# Antibody side-chain swaps against a bacterial VRR-NUC domain

An arginine on a helix of the target, a bacterial VRR-NUC domain-containing protein, meets both chains of the starting antibody Fv. Other charged residues lie nearby, alongside an aromatic and hydrophobic patch. All structures and outcomes here are computed, and none rests on a binding measurement.

Target: MGIKKQPEYELQKAICRYLDVQYPRAIYLSDTVASVKLKIPQQMRNKAIQKSGVKIPDLLILEPRGAFSGLFIELKVDTPFKKNGELKAGDHLAGQMQTIKDLKQRGYYSCFSWGFEMTRTLIDRYFALADKN

Starting Fv: VH: DVQLQESGPSLVKPSQTLSLTCSVTGDSVSKRLSSWIRKFPGNRLEYMGYVRPDGSTYYNPSLKSRISITRDTSKNQYYLDLNSVTTEDTATYYCANNFGEYWGQGTLVTVSA VL: DIVLTQSPATLSVTPGNSVSLSCRASQSVQDLLHWYQQKSHESPRLLIKAATIRASGIPSRFSGSGSGTDFTLSINSVETEDFGMYFCQQDVQVNVTFGGGTKLEIK

The two are predicted to dock like this:
Amino acid sequence: MGIKKQPEYELQKAICRYLDVQYPRAIYLSDTVASVKLKIPQQMRNKAIQKSGVKIPDLLILEPRGAFSGLFIELKVDTPFKKNGELKAGDHLAGQMQTIKDLKQRGYYSCFSWGFEMTRTLIDRYFALADKN
Amino acid sequence: DVQLQESGPSLVKPSQTLSLTCSVTGDSVSKRLSSWIRKFPGNRLEYMGYVRPDGSTYYNPSLKSRISITRDTSKNQYYLDLNSVTTEDTATYYCANNFGEYWGQGTLVTVSA
Amino acid sequence: DIVLTQSPATLSVTPGNSVSLSCRASQSVQDLLHWYQQKSHESPRLLIKAATIRASGIPSRFSGSGSGTDFTLSINSVETEDFGMYFCQQDVQVNVTFGGGTKLEIK
Repeated sequence: MGIKKQPEYELQKAICRYLDVQYPRAIYLSDTVASVKLKIPQQMRNKAIQKSGVKIPDLLILEPRGAFSGLFIELKVDTPFKKNGELKAGDHLAGQMQTIKDLKQRGYYSCFSWGFEMTRTLIDRYFALADKN
Repeated sequence: DVQLQESGPSLVKPSQTLSLTCSVTGDSVSKRLSSWIRKFPGNRLEYMGYVRPDGSTYYNPSLKSRISITRDTSKNQYYLDLNSVTTEDTATYYCANNFGEYWGQGTLVTVSA
Repeated sequence: DIVLTQSPATLSVTPGNSVSLSCRASQSVQDLLHWYQQKSHESPRLLIKAATIRASGIPSRFSGSGSGTDFTLSINSVETEDFGMYFCQQDVQVNVTFGGGTKLEIK
């Protein structure tokens, strides 16, 4: 029922508002439970209707542009990469990276994005790809 | 066919303001990120700043107090103002969209007394 | 903040040979790394976007690879029209930066 305030939720909310204002005709889906602590029965129900072993990004922008069928962004507050460019440790991040790679092979533009300004710029760049509308 | 073209003076005196115009055809400045980039002698490129589709701007910190980027969507143009120029600002100035998807021809601006 | 280091600064090649140009980022840019060509007296031209995607109209002899911090532009069988400057660029953050460039010249 209640949503705990978290930096990731505030980022997600800000990005969705940016999309609503700047791209009012864009269709997107944002993960509604990303910042919600679910009890175990609720987690099990959610898992039952999701593809096993796939970590779908938080934000799915369902607008084709250029050579891409959509923009799928895994939102982070801070970079998920080490200074040397390698992904930080953890099975969760590794699963997210694998899903991003799989989506890219299927014709989506997919990546991590951290912070509001990076994500805003990424969205603007995506919508500026060759679409003559 | 998207085309960008810079216009403005080729010679500016130190301490004056450098003002350039980018005229765009084949696309709308209101839909694109509109950028100014310069190339110094010696082939070093510097991203000066940009105006986003929502009208907000970003300026390179090295230029922050001196640079202004504005646009006129009814004329499909955007502008660079660089205040208090010195000889260090001598460069070829380019307008570009979307961080460099299309570039203007470039205009050499020399700052000299 | 993100520094792009291109190497070598100058690369001399005989037409018909293949070359690789390097761009290294001071921190991860994922695949948000773009390559530009600038011939003498011309404007820069986008070659490769997002590390690996050729821009429209770019010949297949140009290819890009890499992710994170290490990126390569490859030119298979260099042609005489390929000589000029090559720049990498990142736009992961709002402070967009370019590499210092690699000059490709005839041997």

H: and L: mark the antibody's heavy and light chains, each numbered sequentially. Unprefixed residues, such as that arginine, R125, belong to the target.

## Trial 1: H:F99N

H:F99, in CDR-H3, rests against T121 and R125. As long as H:F99N is included, the binder is predicted to outbind the starting design, and it becomes the current lead.

The asparagine stays against R125 and hydrogen-bonds to its backbone. The pose shifts, bringing H:L33 onto D124 and R125 and letting H:R52 hydrogen-bond to T121. The smaller, polar side chain probably helps the heavy chain settle against the helix.

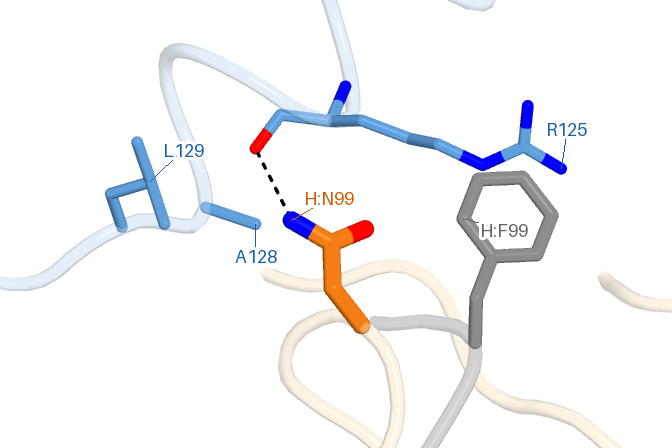
H:F99N near R125, A128 and L129, with the old binder laid onto the new pose (old side chain gray, new orange, target blue). Each close-up shows one of several predicted models, with close polar atoms joined by dashes; a bond that most other predictions lack is treated as absent in the text.

## Trial 2: H:N98D/L:L32F/L:Q93G

H:N98 grazes A128, L:L32 lies against Y109, and L:Q93 brushes R125. The triple mutant shows greatly enhanced predicted binding and takes over as the current lead.

L:F32 spans Y109, C111 and L122, a hydrophobic surface well suited to a ring. The backbone of L:G93 hydrogen-bonds to R125, while H:D98 only skims R125 and A128, and H:N99 no longer packs against R125. The gain cannot be assigned to one swap.

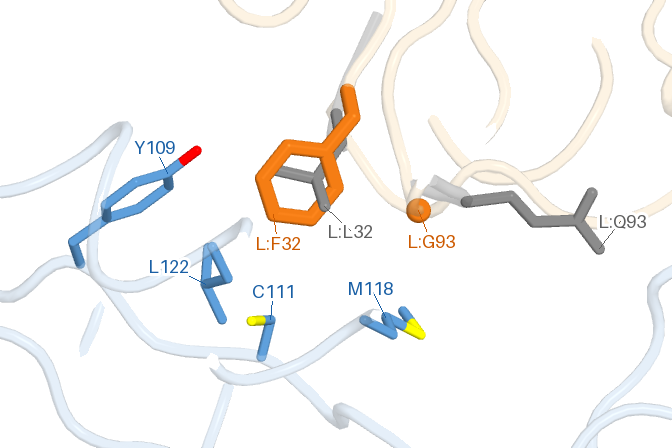
L:L32F and L:Q93G with Y109, C111, M118 and L122.

## Trial 3: L:V96W

L:V96, in CDR-L3, makes only slight contact with R125. As a result of L:V96W, predicted affinity decreases, and valine is kept.

The tryptophan presses on T121 and R125, and L:V92 gains contact with W114. However, the backbones of L:D91 and L:G93 lose their hydrogen bonds to R125, and H:L33 leaves D124. The bulky ring appears to displace more useful interactions than it adds.

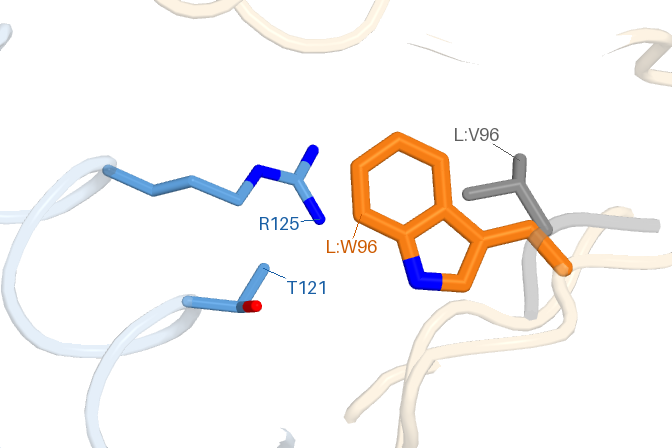
L:V96W with T121 and R125.

## Trial 4: L:F32R

L:F32, in CDR-L1, covers Y109, C111 and L122. In the L:F32R variant, modelled recognition of the target is poorer, so the current lead stands.

Arginine still reaches L122 but gives up Y109 and C111, and it puts a positive charge near R125. Reduced packing and repulsion are both plausible costs.

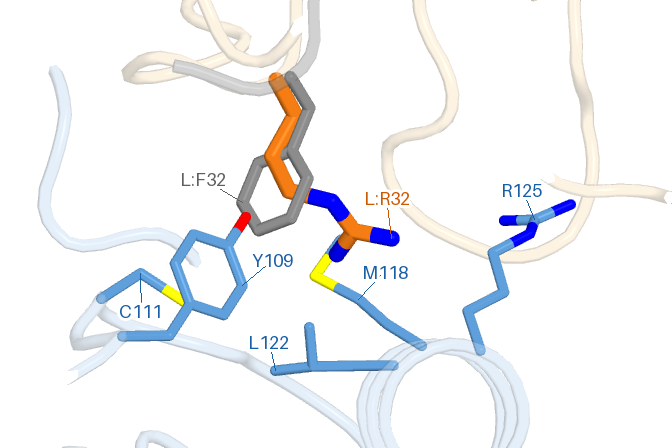
L:F32R with Y109, C111, M118, L122 and R125.

## Trial 5: L:S28N/L:D31S/L:D91N/L:Q93G site to leucine (L:G93L)

L:S28 sits against F81 and G85, and L:D31 forms a salt bridge with K104. L:D91 engages R125 through a salt bridge, packing and a backbone hydrogen bond, and L:G93 also bonds to R125 through its backbone. With these swaps included, the binder is expected to fall far short of the current lead, and none is kept.

L:N28 adds a hydrogen bond to the G85 backbone, and L:L93 contacts W114 and M118 but loses the bond to R125. The salt bridges disappear, although L:S31 and L:N91 still hydrogen-bond to their partners, and H:P53 leaves D124. The losses seem to outweigh the additions, but their shares are unresolved.

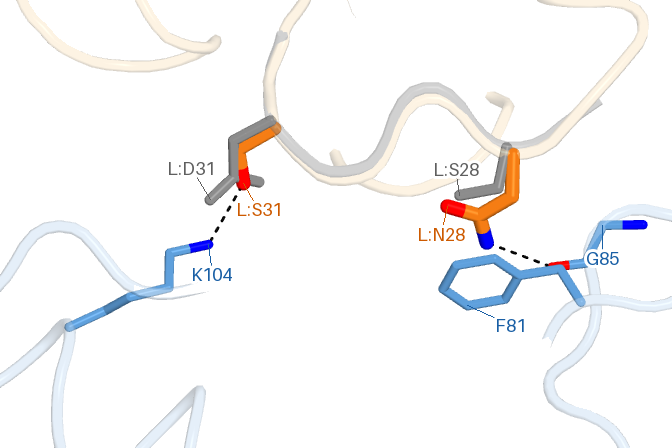
L:S28N and L:D31S with F81, G85 and K104.

## Trial 6: L:F32I

The ring of L:F32 lies across Y109, C111 and L122. Mutant L:F32I shows sharply diminished predicted binding and is dropped.

Isoleucine just reaches Y109, and the L:G93 bond to R125 is lost. Hydrophobicity alone thus seems insufficient. Leucine, arginine and isoleucine each cover less of this patch than phenylalanine, suggesting that reach and flat shape matter.

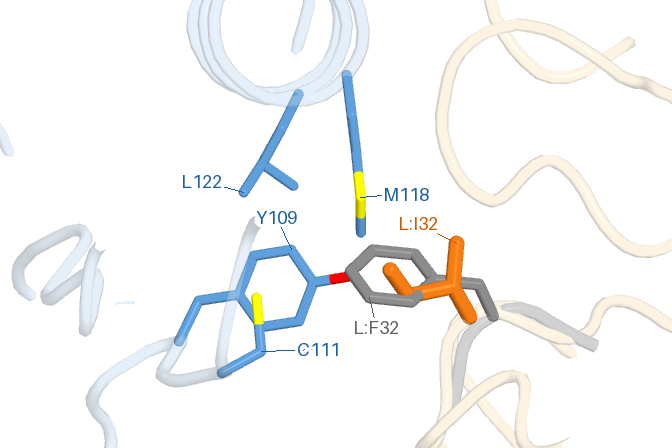
L:F32I with Y109, C111, M118 and L122.

## Trial 7: H:R52K/H:D54A/L:Q30D/L:F32L

H:R52 pairs with E117, hydrogen-bonds to T121 and lies against R120 despite their like charges. H:D54 forms a salt bridge with R120. L:Q30 contacts F81 and F112 and bonds to the F112 backbone, while L:F32 covers its hydrophobic patch. As a result of the four swaps, computed affinity decreases steeply, and the current lead is retained.

The variant has no reliable modelled placement, so its contacts are unknown. Removing the charge opposite R120 and the ring opposite Y109 could both contribute.

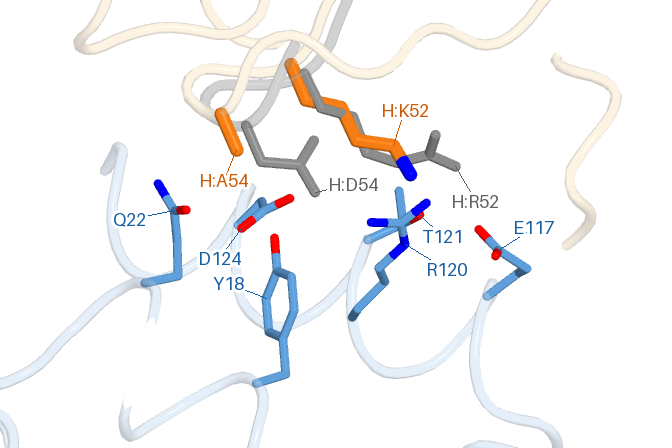
H:R52K and H:D54A laid onto the earlier design's pose, near E117, R120, T121 and D124.

## Trial 8: H:P53A/H:S56A/L:S28Y

In CDR-H2, H:P53 leans on D124 and H:S56 hydrogen-bonds to R120. L:S28 touches F81 and G85. In this variant, predicted recognition is far poorer, and the swaps are discarded.

No dependable binding geometry emerges. The alanines remove a hydroxyl and a loop-stiffening proline, and tyrosine may be too large beside F81, but these explanations remain untested individually.

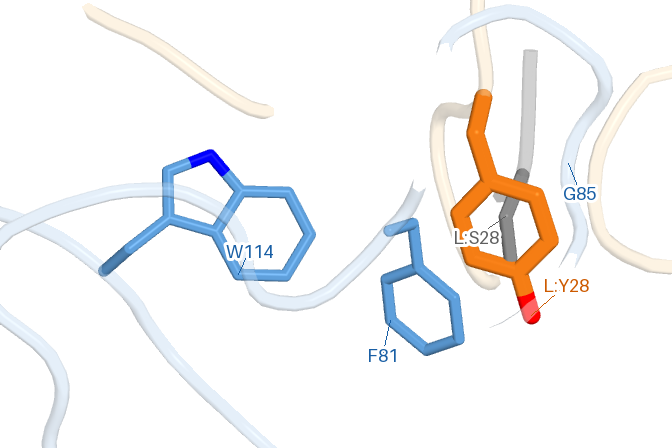
L:S28Y with F81, G85 and W114.

## Trial 9: H:Y50Q/H:R52Y/L:V96Y

H:Y50 lightly contacts T121 and R125, H:R52 engages E117, R120 and T121, and L:V96 grazes R125. As long as this set is included, the binder is predicted to underperform the current lead by a wide margin, so it is set aside.

Its position on the target is uncertain. H:Y52 cannot form a salt bridge with E117, and L:Y96 may crowd R125 as tryptophan appears to.

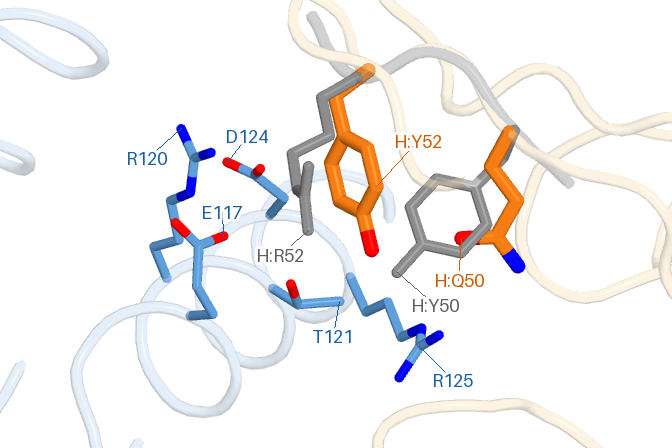
H:R52Y and H:Y50Q laid onto the earlier design's pose, near E117, R120, T121, D124 and R125.

## Trial 10: L:D91S

L:D91 packs against R125, forms a salt bridge with it and bonds to it through the backbone. In mutant L:D91S, predicted binding is essentially preserved, and the current lead is unchanged.

Serine keeps only the backbone hydrogen bond. The acidic side chain therefore appears dispensable here, perhaps because H:D98 also lies near R125.

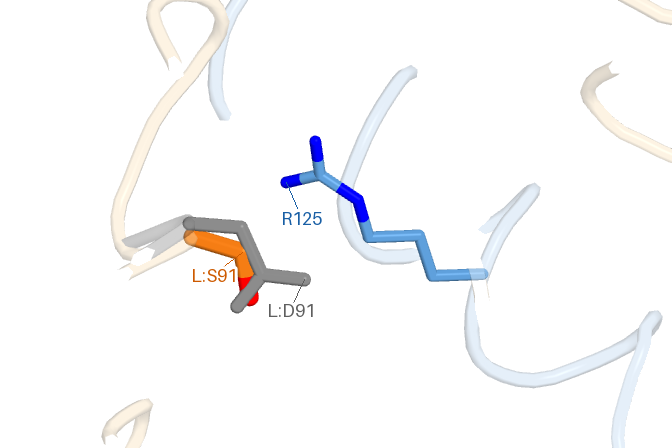
L:D91S with R125.

## Trial 11: H:S30T/H:K31R/L:D91S/L:V92N

H:S30 and H:K31, in CDR-H1, have no persistent target contact. L:D91 pairs with R125, and L:V92 brushes M118. As a result of these swaps, predicted affinity increases, and all four enter the current lead.

H:R31 hydrogen-bonds to the backbone of A128 and L129, where the helix ends and exposed carbonyls would suit a guanidinium group. H:T30 makes no steady contact, L:S91 keeps its backbone bond, and L:N92 skims W114 and M118. The arginine is the likeliest contributor, though it is not tested alone.

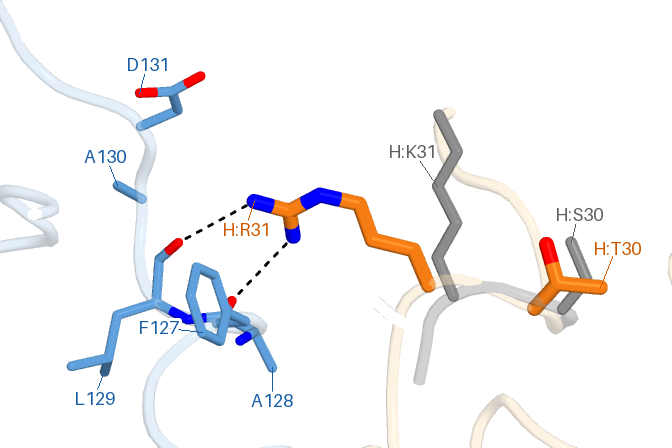
H:K31R and H:S30T with F127, A128, L129, A130 and D131.

## Trial 12: H:L33I/H:P53F/H:D54E/L:D31N

H:L33 rests on D124 and R125, and H:P53 on D124. H:D54 and L:D31 form salt bridges with R120 and K104, respectively. In this variant, computed recognition is much poorer, and nothing is carried forward.

The complex cannot be modelled with confidence. Crowding at D124, altered reach toward R120 and loss of the charge facing K104 are all possible causes.

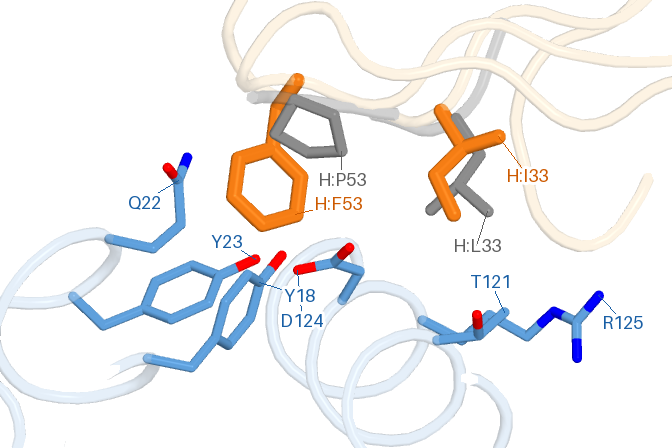
H:P53F and H:L33I laid onto the earlier design's pose, near Y18, Q22, Y23, D124 and R125.

## Trial 13: H:D54N/L:Q30L/L:V94T/L:V96I

H:D54 pairs with R120, and L:Q30 touches F81 and F112 while bonding to the F112 backbone. L:V94 lies against E117, and L:V96 skims R125. With this combination, the binder is expected to trail the current lead badly, and it is not adopted.

No trustworthy pose is available to explain the drop. Asparagine lacks the charge for R120, and leucine cannot make glutamine's side-chain hydrogen bond, so either may contribute.

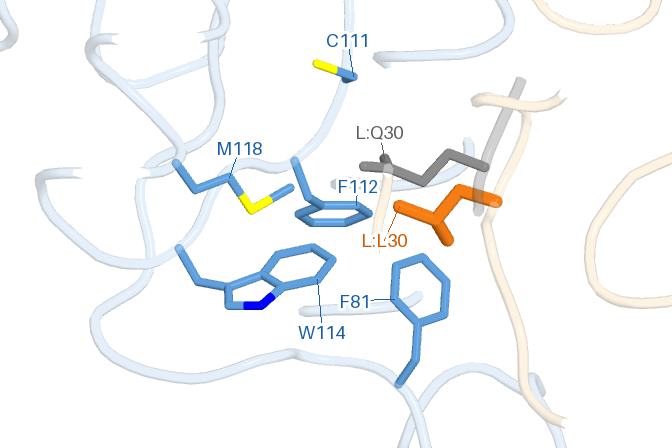
L:Q30L laid onto the earlier design's pose, near F81, C111, F112, W114 and M118.

## Trial 14: H:E101D/L:T52S/L:V96P

H:E101 and L:T52 make no lasting target contact, and L:V96 is at the fringe of R125. The mutant's predicted binding is about preserved, leaving the current lead in place.

H:D101 and L:S52 likewise lack steady contacts, and L:P96 grazes R125 as valine does. A compact residue apparently leaves the arginine enough room.

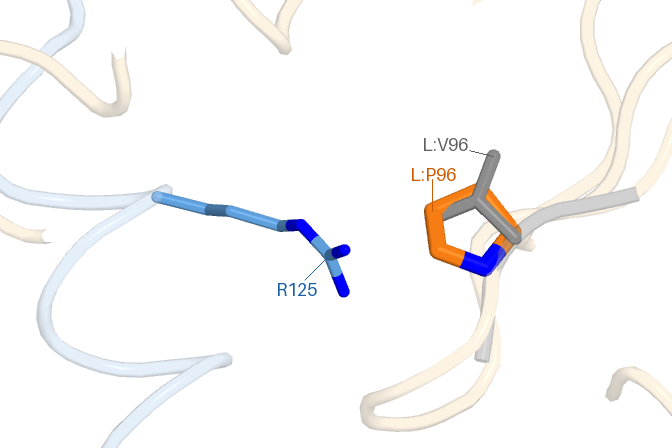
L:V96P with R125.

## Trial 15: H:R31N/L:Q30M/L:S91Y/L:N92D

H:R31 bonds to the backbone of A128 and L129, and L:Q30 to that of F112 while touching F81. The L:S91 backbone bonds to R125, and L:N92 lightly contacts W114 and M118. As a result of these swaps, predicted affinity falls greatly, and the current lead stays.

The variant settles into no convincing arrangement. Shortening H:R31, removing the L:Q30 amide or adding bulk beside R125 could each be costly.

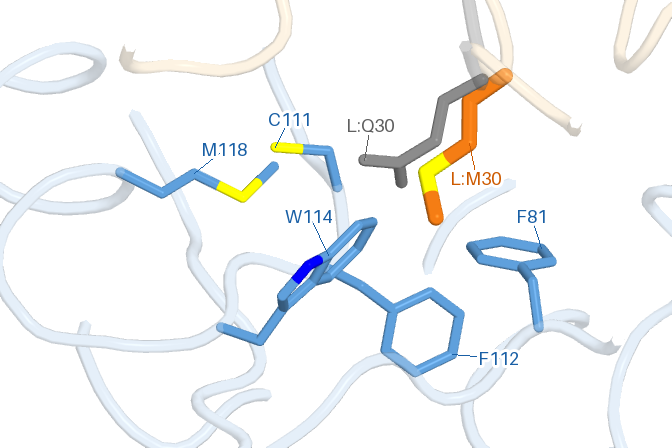
L:Q30M laid onto the earlier design's pose, near F81, C111, F112, W114 and M118.

## The resulting design

The best design comes from trial 11 and carries H:S30T/H:K31R/H:N98D/H:F99N/L:L32F/L:D91S/L:V92N/L:Q93G. It is predicted to bind far better than the start, with a confidently modelled interface.

Final Fv: VH: DVQLQESGPSLVKPSQTLSLTCSVTGDSVTRRLSSWIRKFPGNRLEYMGYVRPDGSTYYNPSLKSRISITRDTSKNQYYLDLNSVTTEDTATYYCANDNGEYWGQGTLVTVSA VL: DIVLTQSPATLSVTPGNSVSLSCRASQSVQDFLHWYQQKSHESPRLLIKAATIRASGIPSRFSGSGSGTDFTLSINSVETEDFGMYFCQQSNGVNVTFGGGTKLEIK

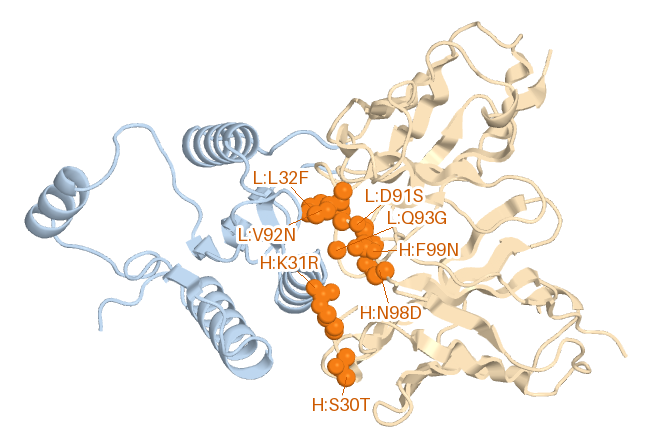
The whole final complex, with the target pale blue, the binder pale orange and side chains that differ from the start as orange spheres.

## What the predictions favor

At R125, the predictions favor backbone hydrogen bonds from L:S91 and L:G93, packing from H:L33 and an acidic partner, which in the final model is H:D98. They prefer asparagine to phenylalanine at H:99 and a compact residue at L:96. The Y109, C111 and L122 patch is best served by phenylalanine at L:32, the most clearly isolated preference. An arginine at H:31 appears to suit the backbone of A128 and L129.

The best model also retains H:R52 against E117 and T121, H:D54 and H:S56 against R120, and H:P53 against D124. On the light chain, L:D31 pairs with K104 and L:Q30 bonds to the F112 backbone. These positions change only in combinations, all predicted to bind far worse, so keeping them is prudent although their individual worth is unknown.

The predictions disfavor a positive charge or a short, branched side chain at L:32, and added bulk that disrupts the backbone hydrogen bonds to R125.